The target is an antitoxin Xre/MbcA/ParS-like toxin-binding domain-containing protein.

Target sequence: MNISENIQPRKNLVLTKAFCNLAKFYSLTGKDIKHITGISEAGFTRLNQGVKFISPDTKEGEMALLLLRVYRSLNSLVGNNHEKAKRWLNSRNQYFKKTPLEEMATVAGLVSVVNYLDAMRGKL

Starting nanobody binder, numbered sequentially along its chain: EVQLQESGGGLVQAGGSLRLSCAASGRTDDLFVMGWFRQAPGKEREFVAEIFLSDGNTYYADSVKGRFTISRDNAKNTVYLQMNSLKPEDTAVYYCAAAYVYNPFEYYWGQGTQVTVSS

Backbone model:
């Protein structure tokens, strides 16, 4: 089933809503969001208020999409259990030698977490 | 996965009203948006209306603004489309759609319900 034409403002709205829901599901603070995506704490507040939107065509949008990939893979691995997902994100991981949340604070680290989770699901 | 069941379609005269319903069942956790699309004969499927389940905010295609209203009943996992002031150009198969937060551009679809507006 293809998704019919989505105009750019609707894509921005949809991405922003999904991202804000993800941040809520994982209890990510404005500081976490800033460290992972570069979106300022004030900017994150405006996203939650519906007065600012992320475009998938920007660097911030690319980071938001990567974080949504983390959510997709992790949520699948823990059987849709957000509390288990949060525990994993906040527990020291032997592969990263830090928490996955800490690892995601750099672009390279965020990509590493995405790749790690995708590999754990059996995808390359 | 979520299953979507539409109802309420039918034949109506121009200027009339119909109310479509879409019941969601199966895996409904992590749904974040539900909405309606329509496909007229010989045309591509087009967006009509959507409601975001976390905040209740609604959005509409320009062609239906002021005439159609989307709403929800969280107790039943059901979304409604009230269609007023119907025009012959509203004739289409109407599809309920839903998306999970982790895959926001990938919709799951119902089977569709026919709406026919006669002159």
């Amino acid at each position: 089933m293809n998704i019919s034409e989505n105009i750019q403002p609707r894509k921005n709205l949809v991405l922003t809503k999904a991202f804000c829901n993800l941040a809520k599901f994982y209890s990510l603070t404005g500081k976490d969001i800033k460290h992972i995506t570069g979106i300022s704490e004030a900017g994150f507040t405006r996203l939650n208020q519906g007065v600012k939107f992320i475009s998938p065509d920007t660097k911030e949008g690319e980071m938001a999409l990567l974080l949504l990939r983390v959510y997709r893979s992790l949520n699948s691995l823990v059987g849709n259990n957000h509390e288990k997902a949060k525990r994993w994100l906040n527990s020291r991981n032997q592969y990263f030698k830090k928490t996955p949340l800490e690892e995601m604070a750099t672009v390279a680290g965020l990509v590493s977490v995405v790749n790690y989770l995708d590999a754990m699901r059996g995808k390359l | 996965e979520v299953q979507l069941q539409e109802s309420g379609g039918g034949l109506v005269q121009a200027g009339g009203s119909l109310r479509l319903s879409c019941a969601a069942s199966g895996r409904t956790d992590d749904l974040f948006v539900m909405g309606w699309f329509r496909q007229a004969p010989g045309k591509e499927r087009e967006f009509v209306a959507e409601i975001f389940l976390s905040d209740g905010n609604t959005y509409y295609a320009d062609s239906v603004k002021g005439r159609f209203t989307i709403s929800r009943d969280n107790a039943k996992n059901t979304v409604y489309l009230q269609m007023n002031s119907l025009k012959p150009e509203d004739t289409a198969v109407y599809y309920c759609a839903a998306a999970y937060v982790y895959n926001p551009f990938e919709y799951y679809w119902g089977q569709g319900t026919q709406v026919t507006v006669s002159s």

All structures and effects on binding described here are computed predictions, not laboratory measurements.

## Position 103

What does N103D, in the binder's CDR3 loop, do?

The mutant comes out ahead in the prediction and becomes the baseline. Asn103 only grazes target Arg72, whereas Asp103 forms a salt bridge with it. Adding a complementary charge with almost no change in size probably explains the gain.

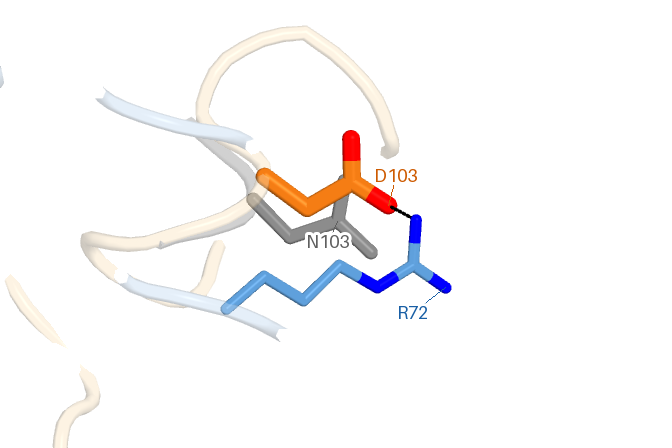
N103D beside target Arg72, with the old side chain gray, the new one orange and the target blue. The close-ups each come from a single predicted structure, whose polar contacts are dashed; some don't hold up in repeat predictions, and the text doesn't count them.

## Position 57

How does the same exchange fare in CDR2, as N57D?

It is predicted to be helpful and is kept. A glancing contact with target Lys17 becomes a salt bridge. Binder Asp55 already pairs with that lysine, which appears to welcome more negative charge.

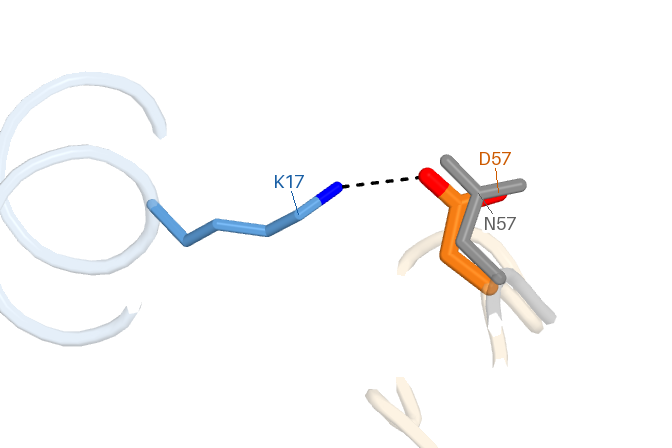
N57D beside target Lys17.

## Positions 32 and 107

What follows from F32Y in CDR1 with Y107L in CDR3?

The mutant underperforms badly in silico and is dropped. In the baseline, Phe32 rests against target Lys17 and Ala18, while Tyr107 lies against target Arg10 and hydrogen-bonds to it. The mutant cannot be placed reliably on the target, so neither the added hydroxyl nor the lost ring can be singled out.

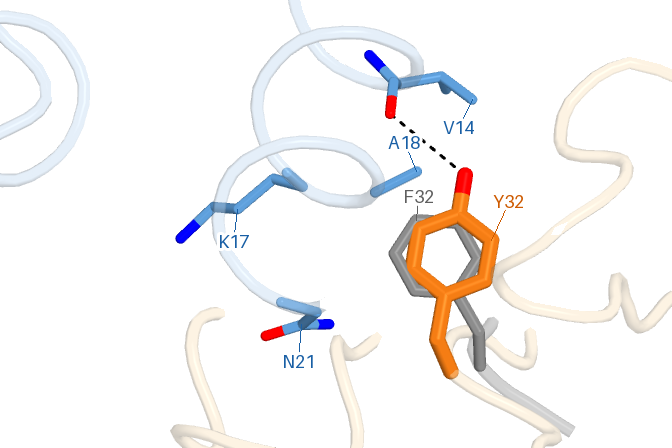
F32Y with target Val14, Lys17, Ala18 and Asn21.

## Positions 30 and 52

How does the binder respond to D30G in CDR1 and F52S in CDR2?

The calculation strongly disfavors the pair, and the baseline stands. Asp30 hydrogen-bonds to target Asn75, and Phe52 covers target Leu13, Val14 and Lys17. No dependable binding arrangement emerges for the mutant, plausibly because glycine has no side chain and serine is too small to cover that helical patch.

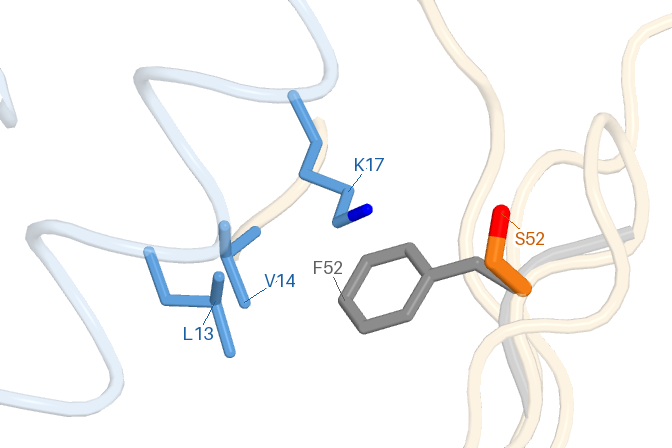
F52S laid onto the earlier pose, with target Leu13, Val14 and Lys17.

## Position 102

What happens when Y102D puts another acid in CDR3?

It comes out behind in the prediction and is not kept. Aspartate touches target Tyr71 and Arg72, as tyrosine does, but forms no salt bridge, and binder Pro104 loses contact with target Leu68. Mere nearness to an arginine seems not to repay the lost packing here.

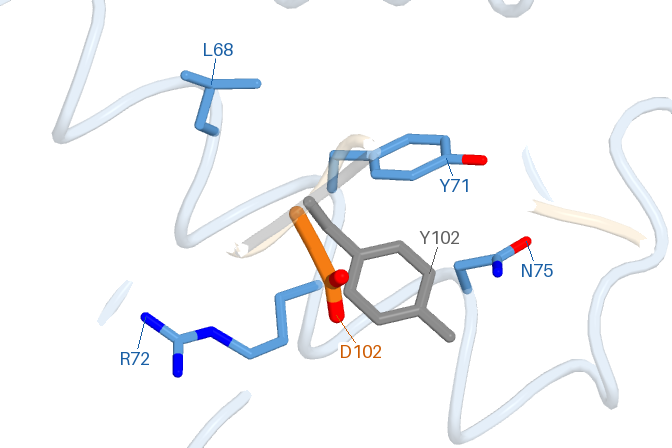
Y102D with target Leu68, Tyr71, Arg72 and Asn75.

## Arginine at 52

What is the effect of F52R alone?

It is predicted to be very harmful and is discarded. The ring lying across target Leu13, Val14 and Lys17 is gone, and the complex has no trustworthy pose. Arginine probably suits neither the nonpolar patch nor the lysine's positive charge.

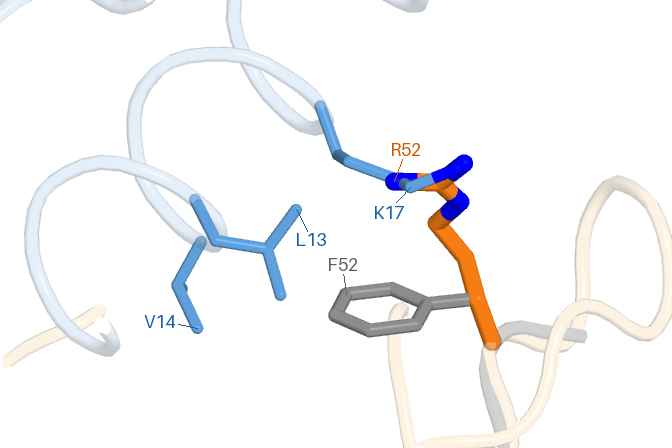
F52R laid onto the earlier pose, with target Leu13, Val14 and Lys17.

## Position 55

What does the CDR2 charge reversal D55K do?

It is predicted to be harmless, but brings no gain and is not adopted. The salt bridge to target Lys17 disappears, and Lys55 finds no lasting partner. Hydrogen bonds to target Asn75 and Asn21 also go, while binder Tyr59 gains contact with target Arg10. Binder Asp57 may be partner enough for the target's lysine.

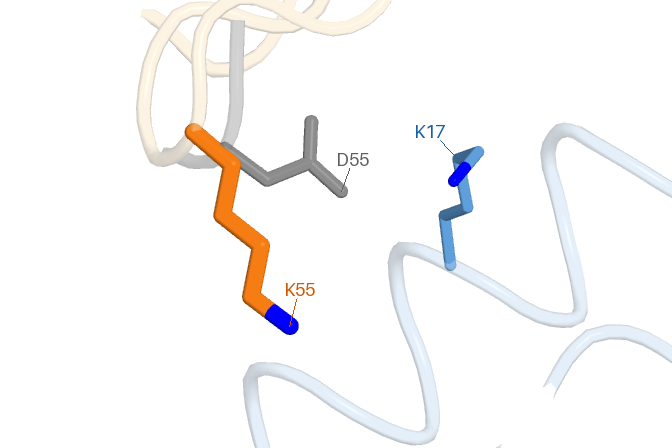
D55K beside target Lys17.

## Positions 29 and 102

How do D29Y in CDR1 and Y102P in CDR3 fare together?

This mutant outperforms the baseline in silico and replaces it. Asp29 only brushes target Asn80, and Tyr29 holds no stable contact. Pro102 keeps target Arg72 but exchanges Tyr71 for Leu68 and Arg69.

The binder shifts: its Val33, Phe37 and Arg45 reach target Val14, Arg10 and Asn6 respectively, while contacts with target Asn75, Asn21 and Phe25 lapse. Proline may reshape the loop, though neither substitution is tested alone.

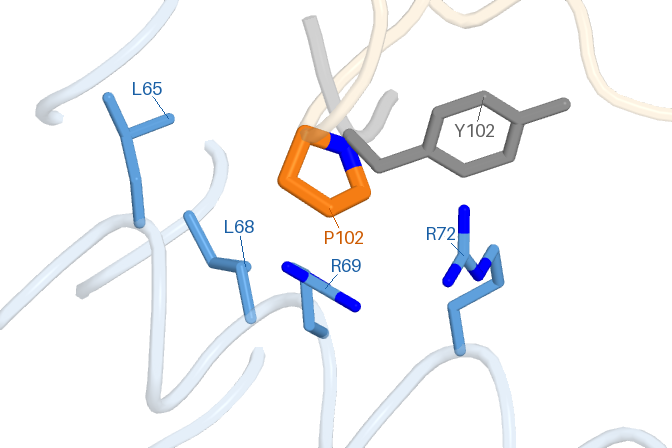
Y102P with target Leu65, Leu68, Arg69 and Arg72, the old binder laid onto the new pose.

## Positions 32 and 102

What comes of combining F32L with P102N?

The pair is disfavored by the calculation and set aside. Leu32 keeps target Lys17 and Ala18 but loses Val14, and Asn102 sits against target Tyr71 and Arg72, leaving Leu68 and Arg69. The pose moves, and binder Val33, Phe37 and Arg45 lose their contacts. New ones with target Asn80 and Asn21 apparently do not compensate.

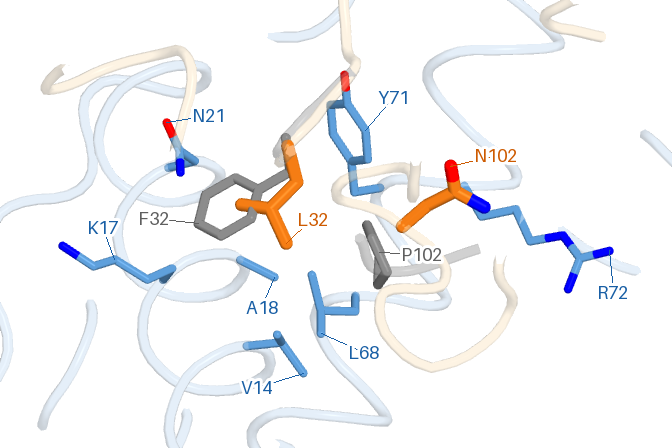
F32L and P102N with target residues including Val14, Lys17, Tyr71 and Arg72, the old binder laid onto the new pose.

## Positions 105 and 106

What do F105Y and E106W do in CDR3?

They come out far behind in the prediction, leaving the baseline unchanged. Phe105 nestles among target Lys11, Val14, Leu15, Pro56 and Leu65, while Glu106 has no consistent partner. The mutant's placement is uncertain. A hydroxyl in that largely nonpolar site, or the bulky tryptophan next door, could be responsible.

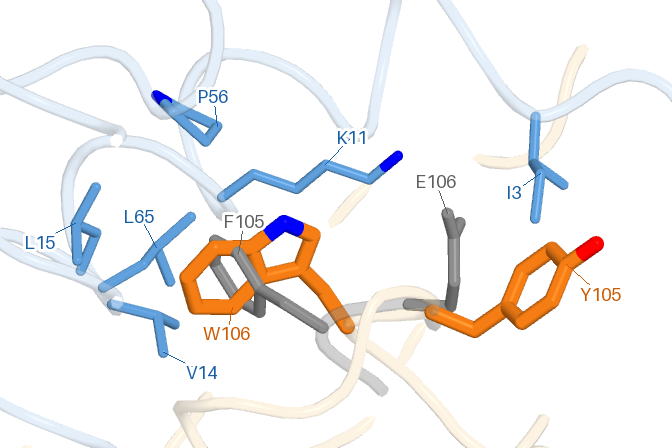
F105Y and E106W with target Ile3, Lys11, Val14, Leu15, Pro56 and Leu65.

## Tyrosine at 52

What difference does the hydroxyl added by F52Y make?

The mutant underperforms in silico and is not retained. Tyr52 still touches target Leu13 and Lys17 but loses Val14, as does binder Val33. Contacts with target Asn6 and Ala18 also go. In this setting, the more polar ring may sit less snugly against the helix.

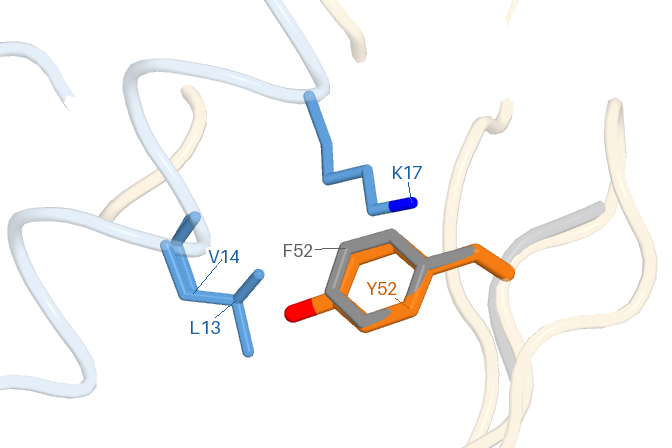
F52Y with target Leu13, Val14 and Lys17, the old binder laid onto the new pose.

## Positions 102 and 107

Where do P102S and Y107R leave the design?

It comes out about level in the prediction, so the baseline stays. Ser102 meets target Tyr71 and Arg72, giving up Leu68 and Arg69. Tyr107's packing against target Ile7, Arg10 and Lys11 gives way to a positive charge near Arg10. As the pose shifts, new contacts with target Asn80, His82 and Phe25 may offset that repulsion.

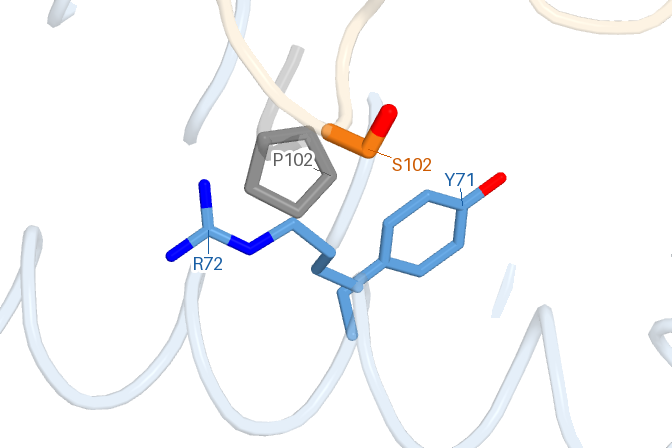
P102S with target Tyr71 and Arg72, the old binder laid onto the new pose.

## Positions 33 and 105

What if V33Y in CDR1 accompanies F105Y?

The combination is predicted to be harmful and is dropped. Tyr33 trades packing against target Val14 for a hydrogen bond to Arg10. Tyr105 hydrogen-bonds to the backbone of target Lys11 but loses Leu15 and Leu65, and the binder repositions. The polar contacts may not repay the cost of pulling hydroxyls out of water.

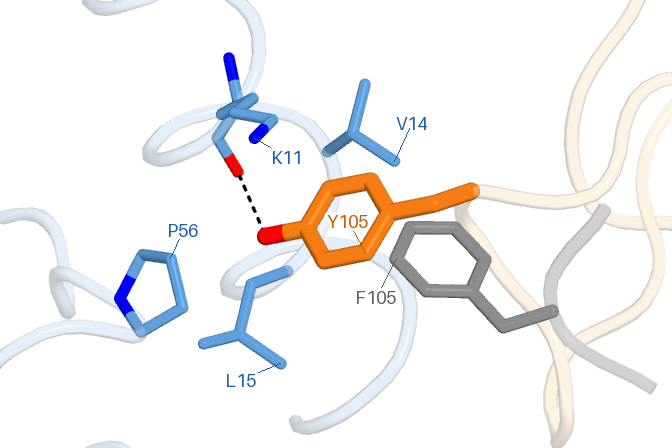
F105Y with target Lys11, Val14, Leu15 and Pro56, the old binder laid onto the new pose.

## Positions 32, 52 and 54

How do F32L and F52Y behave alongside S54Q in CDR2?

The calculation favors this mutant, which becomes the baseline. Leu32 and Tyr52 both give up target Val14 but keep their other partners. Gln54 lies against target Asn21, which serine scarcely reaches. In a shifted pose, binder Tyr29 hydrogen-bonds to target Asn75 and touches Asn80 and His82.

Since F52Y alone is disfavored, context evidently matters. Glutamine's longer reach may support the new fit, but its effect is not isolated.

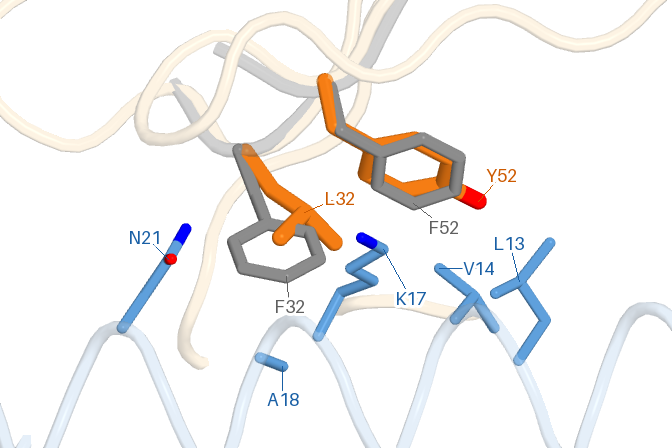
F32L and F52Y with target Leu13, Val14, Lys17, Ala18 and Asn21, the old binder laid onto the new pose.

## Positions 101, 102 and 105

What results from V101T, P102D and F105L, all in CDR3?

Together they come out ahead in the prediction and are carried forward. Thr101 keeps target Ala18 and Tyr71 but leaves Asn21 and Phe25. Asp102 stays against target Tyr71 and Arg72, without the earlier backbone hydrogen bond. Leu105 keeps target Lys11 and swaps Val14 for Pro56, while binder Tyr52 picks up target Val14. With binder Tyr29 also losing target Asn75 and His82, the contacts do not readily explain the gain.

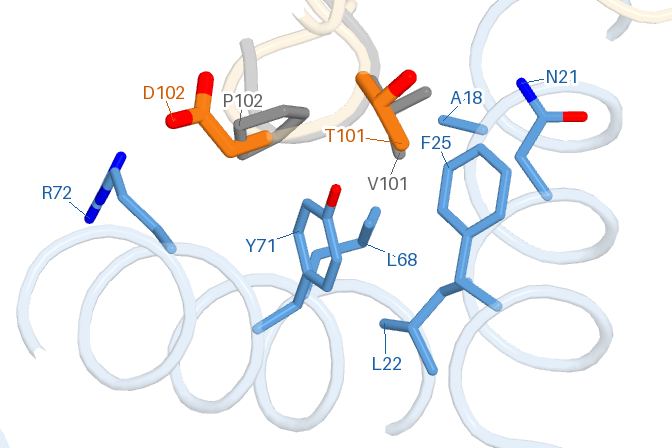
V101T and P102D with target residues including Ala18, Phe25, Tyr71 and Arg72.

## Positions 32, 59 and 101

How does a mutant with L32E, Y59K and T101F, spanning all three CDRs, compare?

It underperforms severely in silico and is discarded. Glu32 and Lys59 both lose target Lys17, keeping only Ala18 and Leu13 respectively. Phe101 spreads onto target Asn21, Leu22, Phe25 and Leu68, yet binder Asp30 loses its hold on target Tyr71. Charges at packing positions may cost more than the larger ring supplies.

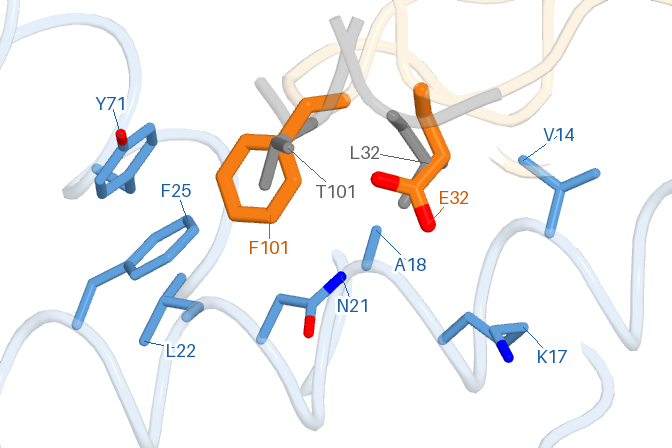
T101F and L32E with target residues including Lys17, Ala18, Phe25 and Tyr71.

## Positions 30 and 102

What happens when D30R and D102H replace two acids?

The mutant is disfavored by the calculation, and the baseline holds. Arg30 leaves target Tyr71 to touch Phe25 and hydrogen-bond to His82. His102 retains aspartate's neighbors, target Tyr71 and Arg72. Losing Asp30's hydrogen bond may matter, but the contacts give no clear cause.

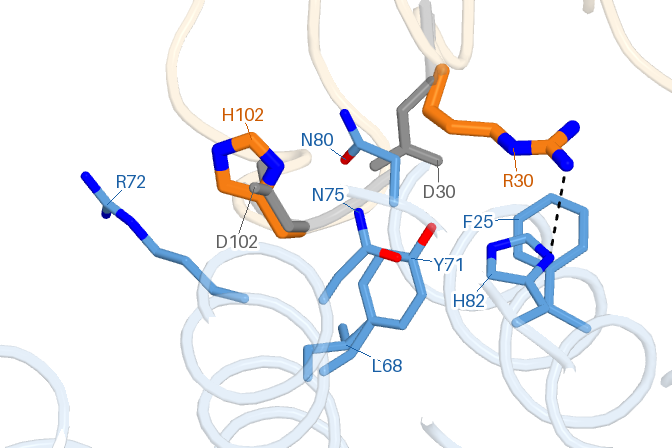
D30R and D102H with target residues including Phe25, Tyr71, Arg72 and His82.

## Positions 32, 101 and 104

What is the combined effect of L32Y, T101R and P104T?

They are predicted to be very harmful and are not kept. In the baseline, all three positions touch target Ala18, and Pro104 also meets target Val14, Leu15 and Leu68. The mutant has no reliable docked arrangement. Larger or more polar side chains probably fit this nonpolar surface poorly, though the blame cannot be divided.

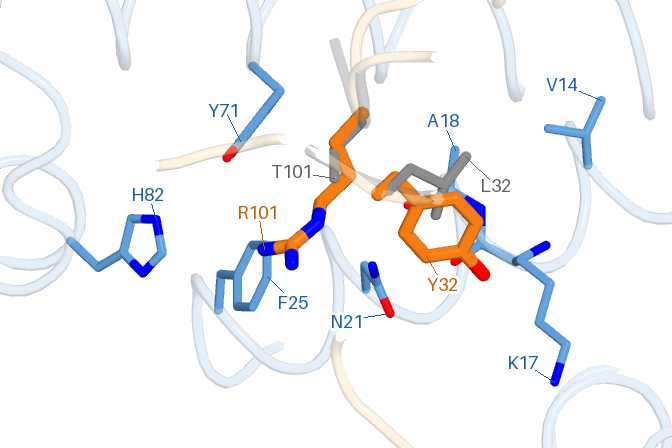
L32Y and T101R laid onto the earlier pose, with target residues including Lys17, Ala18, Phe25 and Tyr71.

## What the target wants

The best design carries D29Y, F32L, F52Y, S54Q, N57D, V101T, Y102D, N103D and F105L. It comes out far ahead of the start in the prediction, with a confidently modelled interface.

Final sequence: EVQLQESGGGLVQAGGSLRLSCAASGRTYDLLVMGWFRQAPGKEREFVAEIYLQDGDTYYADSVKGRFTISRDNAKNTVYLQMNSLKPEDTAVYYCAAAYTDDPLEYYWGQGTQVTVSS

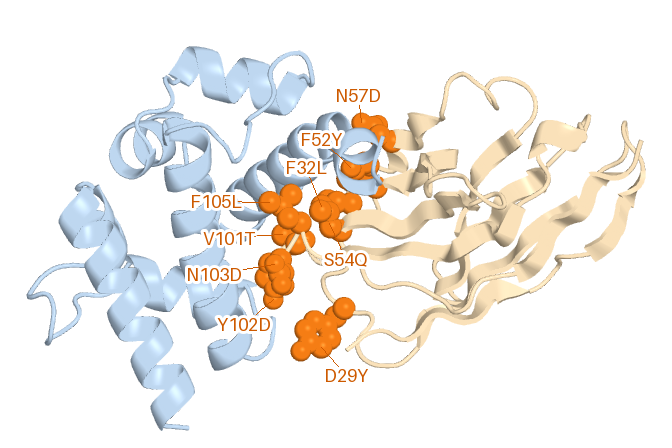
The final complex, with the target pale blue, the binder pale orange and side chains that differ from the start as orange spheres.

The predictions favor acids facing the target's basic residues. Binder Glu50 pairs with target Arg10, and binder Asp55 and Asp57 with target Lys17, although Asp55 appears dispensable. Asp103 helps when introduced, but its salt bridge to target Arg72 is not among the final contacts.

They also favor uncharged packing over target Leu13, Val14, Leu15 and Ala18, supplied by an aromatic ring at binder position 52, phenylalanine or leucine at 32, a compact residue at 101 and proline at 104. Nearby, binder Phe47, Tyr59 and Leu105 add packing, and Asp30 hydrogen-bonds to target Tyr71. The binder's Tyr29, Leu32, Tyr52, Gln54, Thr101, Asp102 and Leu105 are supported only in combination, and Tyr52 and Asp102 are each disfavored alone in earlier baselines.

The clearest thing to avoid is arginine at binder position 52. Mutants with serine there, tyrosine or glutamate at 32, a bulky residue at 101, tyrosine at 105 or a replacement for Asp30 also fall behind in the predictions, though always in company with other substitutions.